# A minibinder against a DUF6841 protein from Actinomycetospora

The target is a DUF6841 domain-containing protein from Actinomycetospora, possibly represented here by a single domain. Its binding site lies where a helix meets neighbouring strands and loops. The binder is a helical protein of 90 residues.

Target sequence: MDTSDVTTWFDAYLDLFVALGRGDRDDVEAILDFYGVPMLLSAPGASGWLHASDQVVGVIRGQVEALRHAGFDRTVVEDAQTVLLNDSCARHEGRFLRLTADATVIADFRASYLIADGPEGPRIAALVVGSQSPAKGAA

Starting binder: DDERKRRRRELIREIRRRARELIKKLSGGSDEDEDEEEVEEMEEFMDLFMAFFEYLFSDIDYDDKSDKQREIFEVALEVFLKFIRDIFKR

Predicted structure:
Amino acid sequence: MDTSDVTTWFDAYLDLFVALGRGDRDDVEAILDFYGVPMLLSAPGASGWLHASDQVVGVIRGQVEALRHAGFDRTVVEDAQTVLLNDSCARHEGRFLRLTADATVIADFRASYLIADGPEGPRIAALVVGSQSPAKGAA
Amino acid sequence: DDERKRRRRELIREIRRRARELIKKLSGGSDEDEDEEEVEEMEEFMDLFMAFFEYLFSDIDYDDKSDKQREIFEVALEVFLKFIRDIFKR
Repeated sequence: MDTSDVTTWFDAYLDLFVALGRGDRDDVEAILDFYGVPMLLSAPGASGWLHASDQVVGVIRGQVEALRHAGFDRTVVEDAQTVLLNDSCARHEGRFLRLTADATVIADFRASYLIADGPEGPRIAALVVGSQSPAKGAA
Repeated sequence: DDERKRRRRELIREIRRRARELIKKLSGGSDEDEDEEEVEEMEEFMDLFMAFFEYLFSDIDYDDKSDKQREIFEVALEVFLKFIRDIFKR
């Protein structure tokens, strides 16, 4: 796969996630076309493995339901970068802003995705949110 | 600002306590080794679920009279609890 393949694939994922978060679709399990099982999930305060598809779907359902409640409208992506690590694996990362229709910011975060090509196509093998350094002024 | 961060931490701690309590209730409330292992697995998943959620929704700041952050976290808790209930119905 090349960077264009990864970017096209990721845009399709993002379109699905946006449709789910807006309530335009109800089938959260469709994200398993994009998320691997098992996969590493990492956030400030905890890192660990999602071992089963229902755990992956559960985590994403929490996001989707909260976004629907918050009035989520769209995601704006900034500073996107794709790096091919080898011919079957890429790192895709950027800054993501989740916005309401009135452009109120619901979330503003950096995320890094490890995307690995397998027998059924590319899947997210790891998702790291909060790739920014903790407070740099801590000395 | 620091008071807002403190209120957020207290809300998160409250939500986590409620989740842990339900996990224990749904696992039968027993301290037998098999029940303890299952509770530990669910608590580990809960911690990961909540850390991911907390980071992504911690900066919702609408206005002074907004219970919006609590409402959002209650949604997450409800999703998590439904997931736990579904696991124990298998």

The target helix, from D54 to A70, mixes polar side chains with small residues such as G62 and A66. Beside it lie the nonpolar L41, I106, F109, L127 and V129. The binder meets this surface with its second and third helices and the loop between them.

All structures and binding outcomes here are computed predictions, not measurements. Each step is compared with the parent sequence, meaning the best design up to that point.

## A51S/L56T/I87R

Giving the binder A51S/L56T/I87R improves predicted binding. T56 keeps leucine's contact with target F109 and adds hydrogen bonds to target Q63 and, through its backbone, R98. R87 forms a salt bridge with target D54, which isoleucine only grazed, while S51 loosens the contact with target A46. The new polar pairings plausibly help, though their contributions cannot be separated. This becomes the parent sequence.

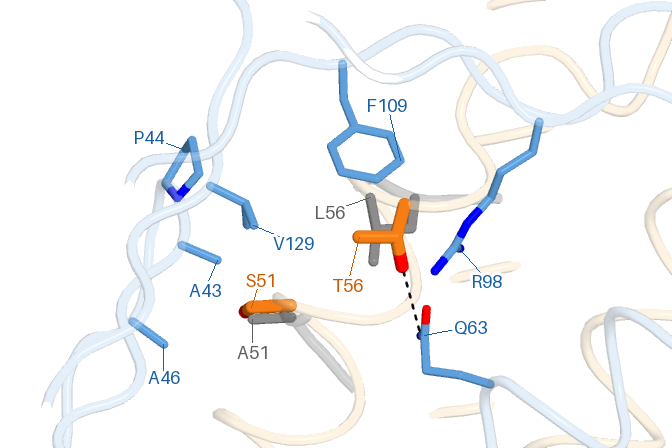
L56T and A51S near target A46, Q63, R98 and F109, with old side chains gray, new ones orange and target residues blue. In every panel, a dashed line is a polar contact in that particular model; the text follows the consensus of the predictions, so the two can differ.

## S51Q/F53L

The binder bearing S51Q/F53L is predicted to underperform the parent sequence, which is retained. Q51 gains a hydrogen bond to the backbone of target P44, but L53 only brushes target A66, where phenylalanine rested. The lost aromatic surface may outweigh the new bond.

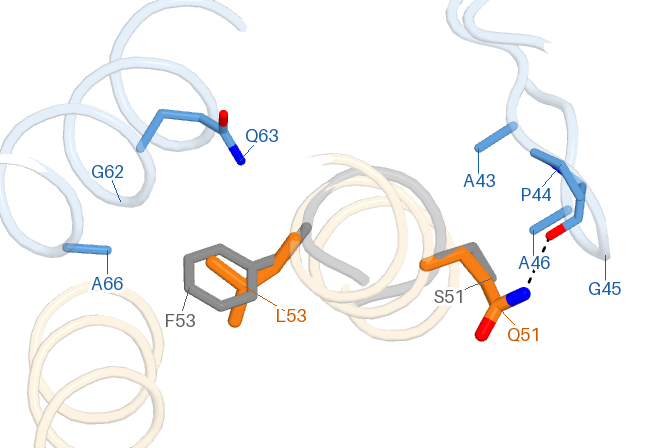
S51Q and F53L near target P44, A46, Q63 and A66.

## S51M/Y55M/V75Y

The computed effect of S51M/Y55M/V75Y is a large drop in binding, and the swaps are discarded. Previously, Y55 lay against target P44 and V75 against target E65, A66 and H69. The variant cannot be placed reliably on the target, so its contacts offer no explanation.

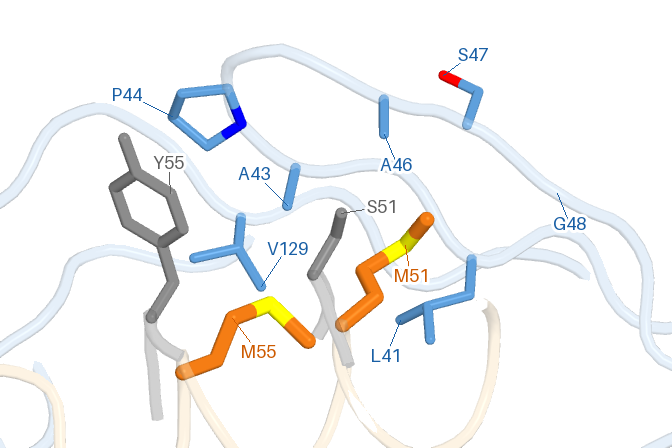
Y55M and S51M near target P44, A46 and V129.

## L48S/V79W

Following L48S/V79W, the binder is expected to hold the target far less tightly, so the parent sequence stays. Serine largely gives up leucine's cover of target L41 and A46–G48. W79 still meets target R61 and E65 but loses G62, perhaps because its ring cannot settle as close to the helix as valine does.

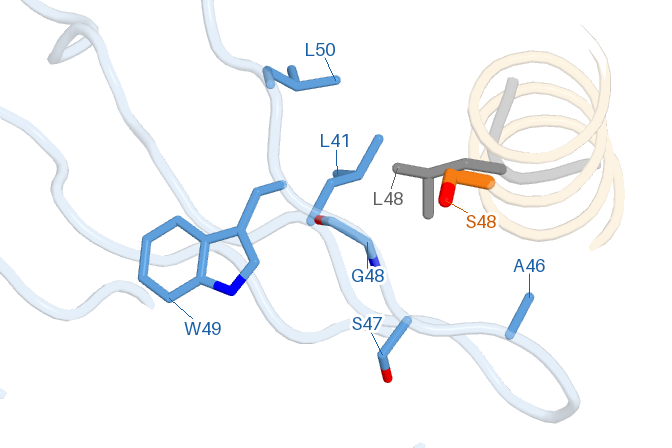
L48S near target L41, A46, S47 and G48.

## T56V/S58M/F83K

With T56V/S58M/F83K, modelled binding falls sharply, and none is kept. Valine resembles threonine without the hydroxyl: it retains target F109, but the hydrogen bonds to Q63 and R98 disappear. M58 loses serine's bond to the backbone of target D108, and neighbouring loop bonds go too. K83 gains a salt bridge with target D54 but leaves Q55, apparently too little compensation.

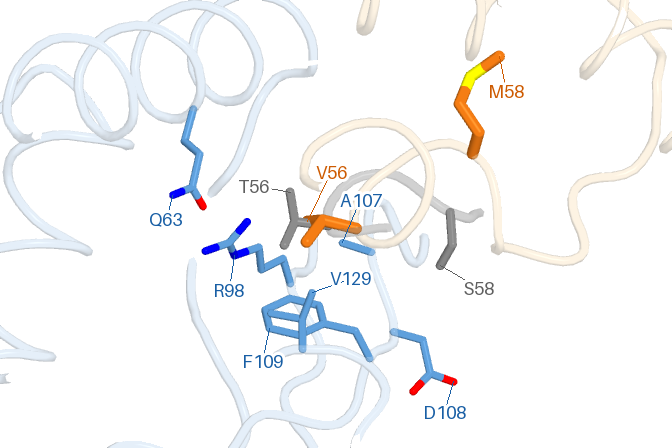
T56V and S58M near target Q63, R98, D108 and F109.

## F53Y/F57S/V75A

The F53Y/F57S/V75A variant is predicted to bind much more weakly and is set aside. F57 spanned target Q63, A66, L67 and I106, whereas serine offers only a hydrogen bond to Q63. A75 loses target A66, though Y53 still reaches it. Reduced nonpolar coverage is the likely cost.

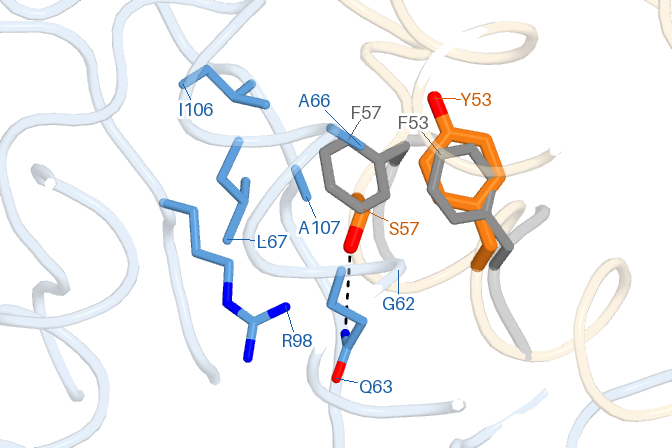
F57S and F53Y near target Q63, A66, L67 and I106.

## T56I/F57W/E71T

Introducing T56I/F57W/E71T leaves predicted binding about level, so the parent sequence stands. I56 replaces threonine's hydrogen bonds with packing against target Q63 and V129, while keeping F109. W57 retains target A66, L67 and I106, exchanging Q63 for A70. T71 loses the hydrogen bond to target H69. Nonpolar gains may balance polar losses.

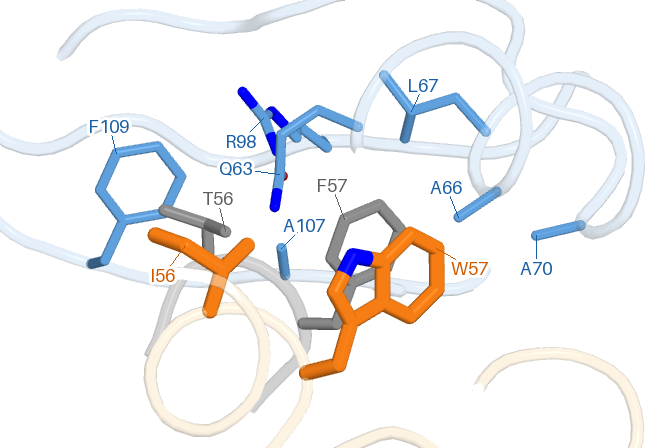
F57W and T56I near target Q63, A66, L67, A70 and F109.

## F45Y/Y55A

The binder bearing F45Y/Y55A outperforms the parent sequence in the prediction and replaces it. Y45 preserves phenylalanine's contacts with target L50, Q55 and V59, and adds hydrogen bonds to the backbone of Q55 and V59. The small A55 sits against target V129, where tyrosine leaned on P44. Either the added hydroxyl or the reduced bulk could be responsible.

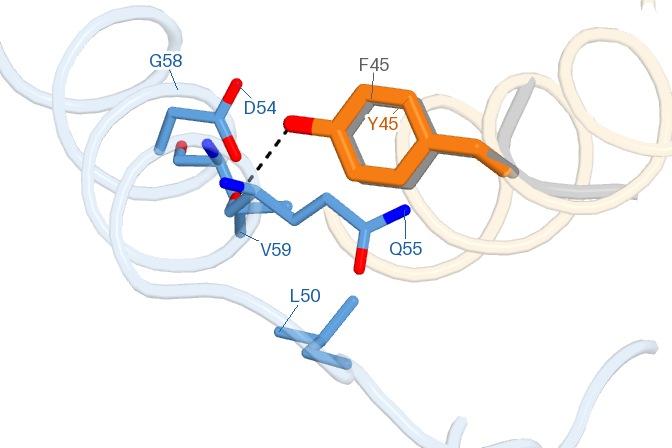
F45Y near target L50, Q55 and V59.

## V75W/R87W

V75W/R87W greatly reduces modelled engagement of the target, and both swaps are dropped. W75 keeps target H69 but loses E65 and A66, suggesting a poor fit for a large ring. W87 cannot form arginine's salt bridge with target D54, although binder R90 takes up that pairing.

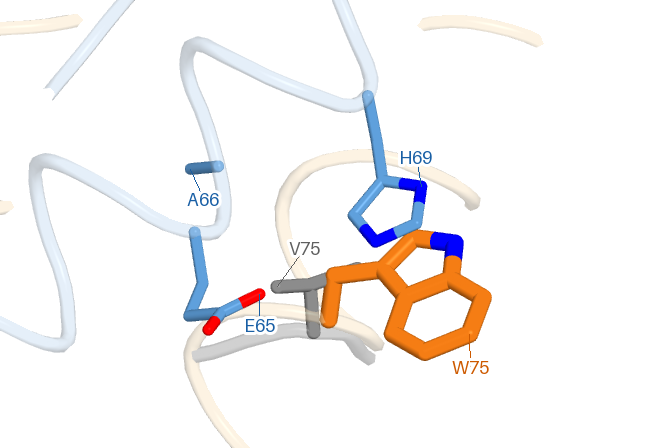
V75W near target E65, A66 and H69.

## F53Y/F83Y

After F53Y/F83Y, the binder is expected to bind less tightly, leaving the parent sequence in place. Y53 keeps target A66 but loses G62, and Y83 keeps target Q55 but loses D54. Binder R87 also loses its salt bridge. Neither hydroxyl finds a target partner, so both may simply disturb the fit.

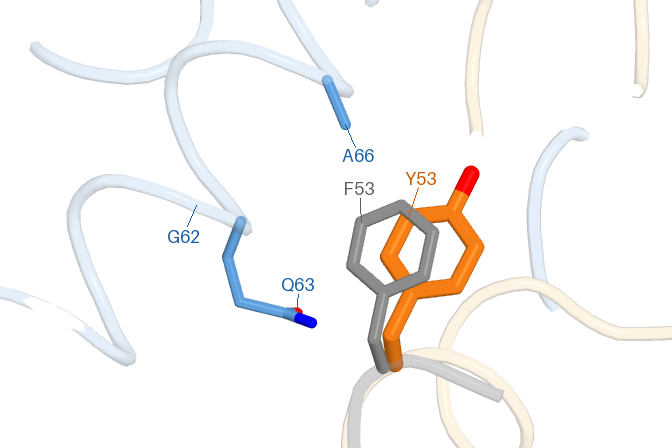
F53Y near target G62, Q63 and A66.

## Y45H/F53T/E71N

Predicted binding drops steeply with Y45H/F53T/E71N, which is not adopted. H45 touches only target Q55, giving up L50, V59 and tyrosine's hydrogen bonds. T53 trades packing over target G62 and A66 for a bond to Q63, and N71 leaves target H69. The shorter side chains appear to weaken the grip all along the target helix.

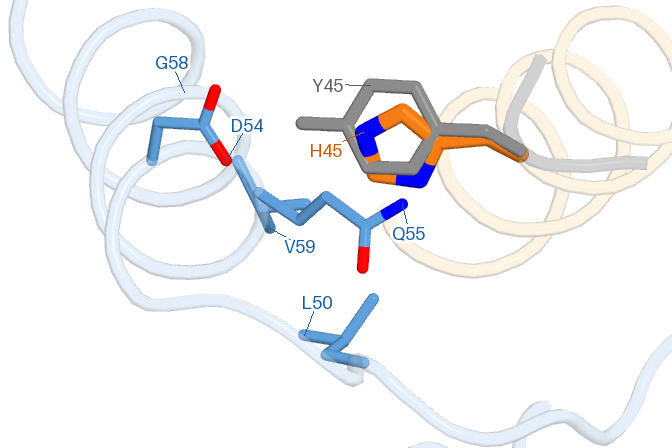
Y45H near target L50, Q55 and V59.

## L48F/F52E

The L48F/F52E variant is computed to bind far more weakly and is rejected. F48 covers target A46–G48 much as leucine did. E52 hydrogen-bonds to target Q63 and still touches L41, but loses V59, L127 and V129. Placing a carboxylate among these nonpolar residues is the likelier problem, since charges are costly to remove from water.

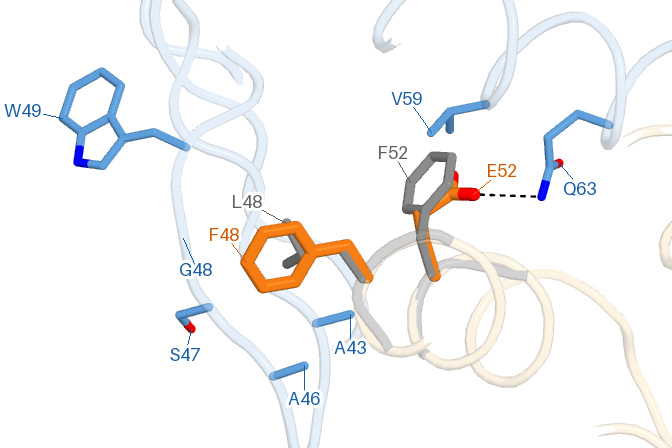
F52E and L48F near target A46, G48, V59 and Q63.

## F57M/V79L

Putting F57M/V79L into the binder brings a large predicted loss, so the parent sequence remains. M57 keeps target A66 and L67 but loses Q63 and I106. L79, like tryptophan earlier, loses target G62. Both swaps preserve nonpolar character, suggesting that shape matters too.

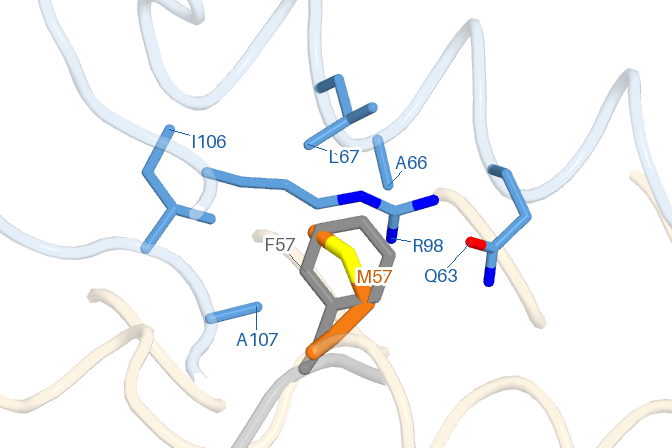
F57M near target Q63, A66, L67 and I106.

## F52Y/F57S/E71R

The binder bearing F52Y/F57S/E71R falls far below the parent sequence in predicted binding and is discarded. Y52 keeps phenylalanine's contacts and adds a hydrogen bond to target Q63. However, S57 merely skims target I106 and A107, and R71 loses target H69. Removing the ring at 57 is again a plausible cause, and tyrosine's own effect remains unknown.

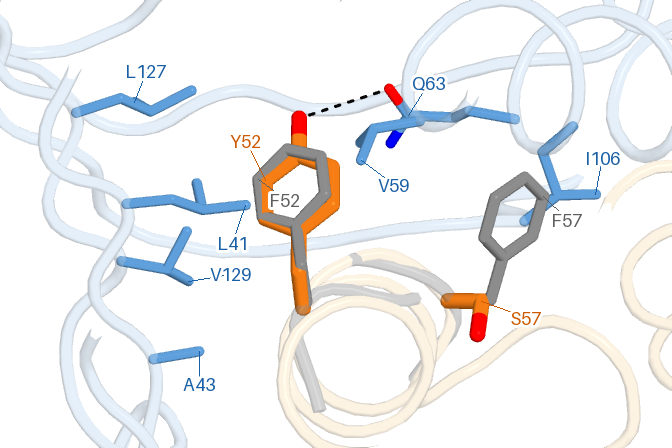
F52Y and F57S near target V59, Q63, I106 and V129.

## I60F/E71T

I60F/E71T has a roughly neutral effect on computed binding, and the parent sequence is kept. F60 rests against target I106, whereas isoleucine only brushed V105. T71 again gives up the hydrogen bond to target H69. Either the changes offset each other or neither matters much.

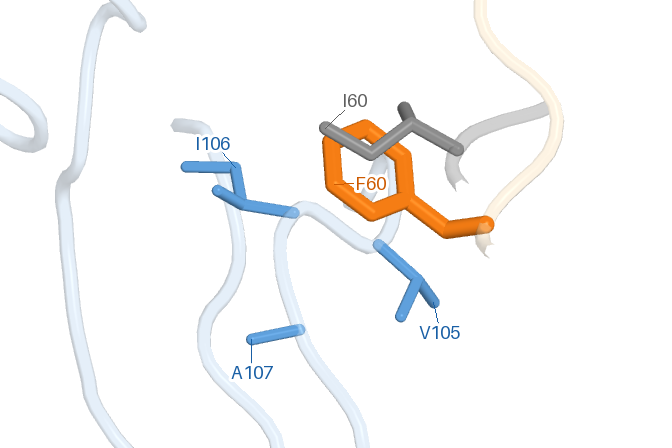
I60F near target V105, I106 and A107.

## Y45W/F53W/F83Y

Following Y45W/F53W/F83Y, binding is expected to be much weaker, and the swaps are abandoned. W53 and Y83 keep the target partners of the phenylalanines they replace. W45, like histidine, retains only target Q55, losing L50, V59 and the hydrogen bonds. This points toward position 45 without isolating it.

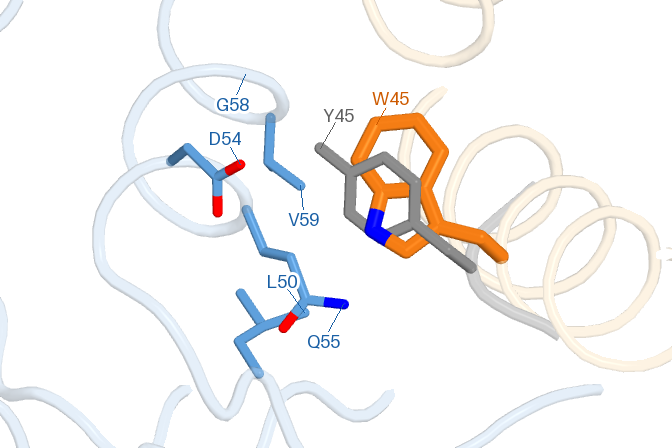
Y45W near target L50, Q55 and V59.

## F49Y/Q69N

With F49Y/Q69N, predicted binding rises, and this becomes the parent sequence. Y49 stays against target V59 and G62 but loses G58. Binder position 69 makes no lasting target contact before or after, while binder I72 gains target A66. These small shifts do not clearly explain the improvement.

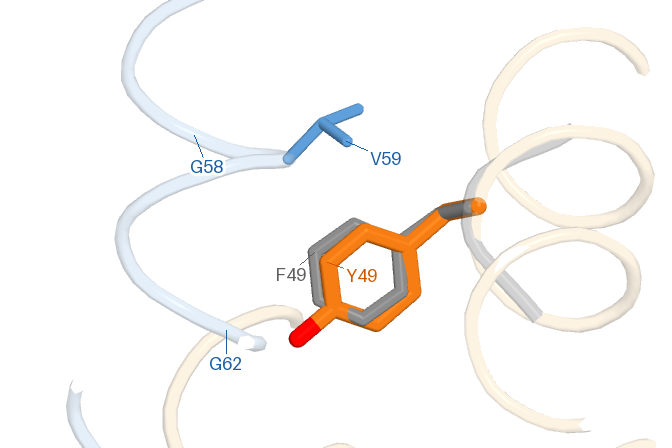
F49Y near target G58, V59 and G62.

## K24R/F57L

The K24R/F57L variant is predicted to bind more weakly and is not kept. Binder position 24, in the first helix, has no persistent target contact in either form. L57 only grazes target I106 and A107, losing phenylalanine's packing across Q63, A66, L67 and I106. That loss is the most likely cause.

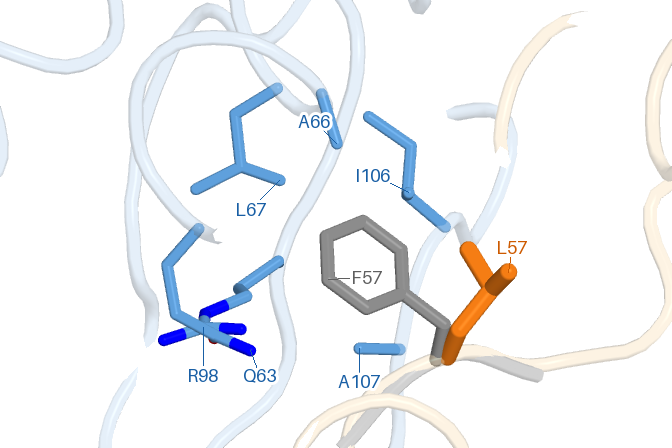
F57L near target Q63, A66, L67 and I106.

## The resulting design

The best design carries F45Y/F49Y/A51S/Y55A/L56T/Q69N/I87R. It is predicted to bind far better than the starting binder, with a confidently modelled interface.

Final binder: DDERKRRRRELIREIRRRARELIKKLSGGSDEDEDEEEVEEMEEYMDLYMSFFEATFSDIDYDDKSDKNREIFEVALEVFLKFIRDRFKR

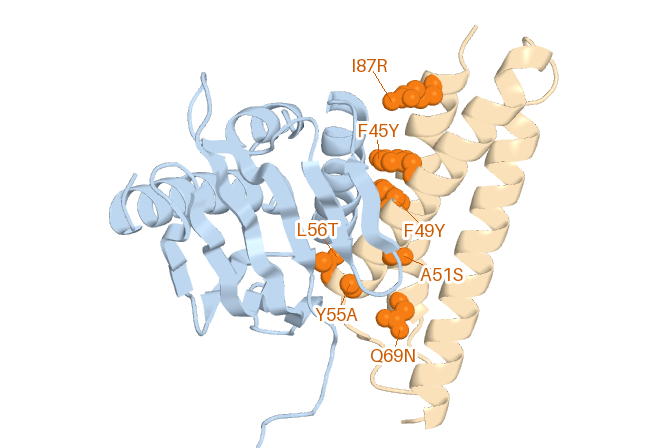
The final complex, with the target pale blue, the binder pale orange and side chains that differ from the start as orange spheres.

## What this target wants from a binder

The predictions favor a largely aromatic binding face with a few well-placed polar groups. Because swaps came in groups, each positional preference is an inference.

On the binder's second helix, F52 occupies the nonpolar patch of target L41, V59, L127 and V129, and L48 covers the neighbouring strand. Y49 and F53 lie over target G62, whose lack of a side chain lets rings approach closely. Tyrosine suits binder position 45, combining packing with backbone hydrogen bonds in a way histidine and tryptophan do not. Alanine suffices at 55. At 56, threonine supplies hydrogen bonds, although isoleucine appears tolerable.

In the binder's loop, the predictions favor a large aromatic at 57, bridging target A66, L67 and I106. Phenylalanine serves and tryptophan may, whereas serine, methionine and leucine all accompany losses. Binder S58 ties the loop to the target backbone.

On the third helix, compact valines are favored at 75 and 79, with F83 against target D54 and Q55 and R87 pairing with D54. The bond from binder E71 to target H69 seems dispensable.

The predictions argue against a charge at binder position 52, serine at 48, replacing phenylalanine at 53 or 83, and added bulk at 75 or 79. Above all, they disfavor giving up close nonpolar packing for an isolated hydrogen bond.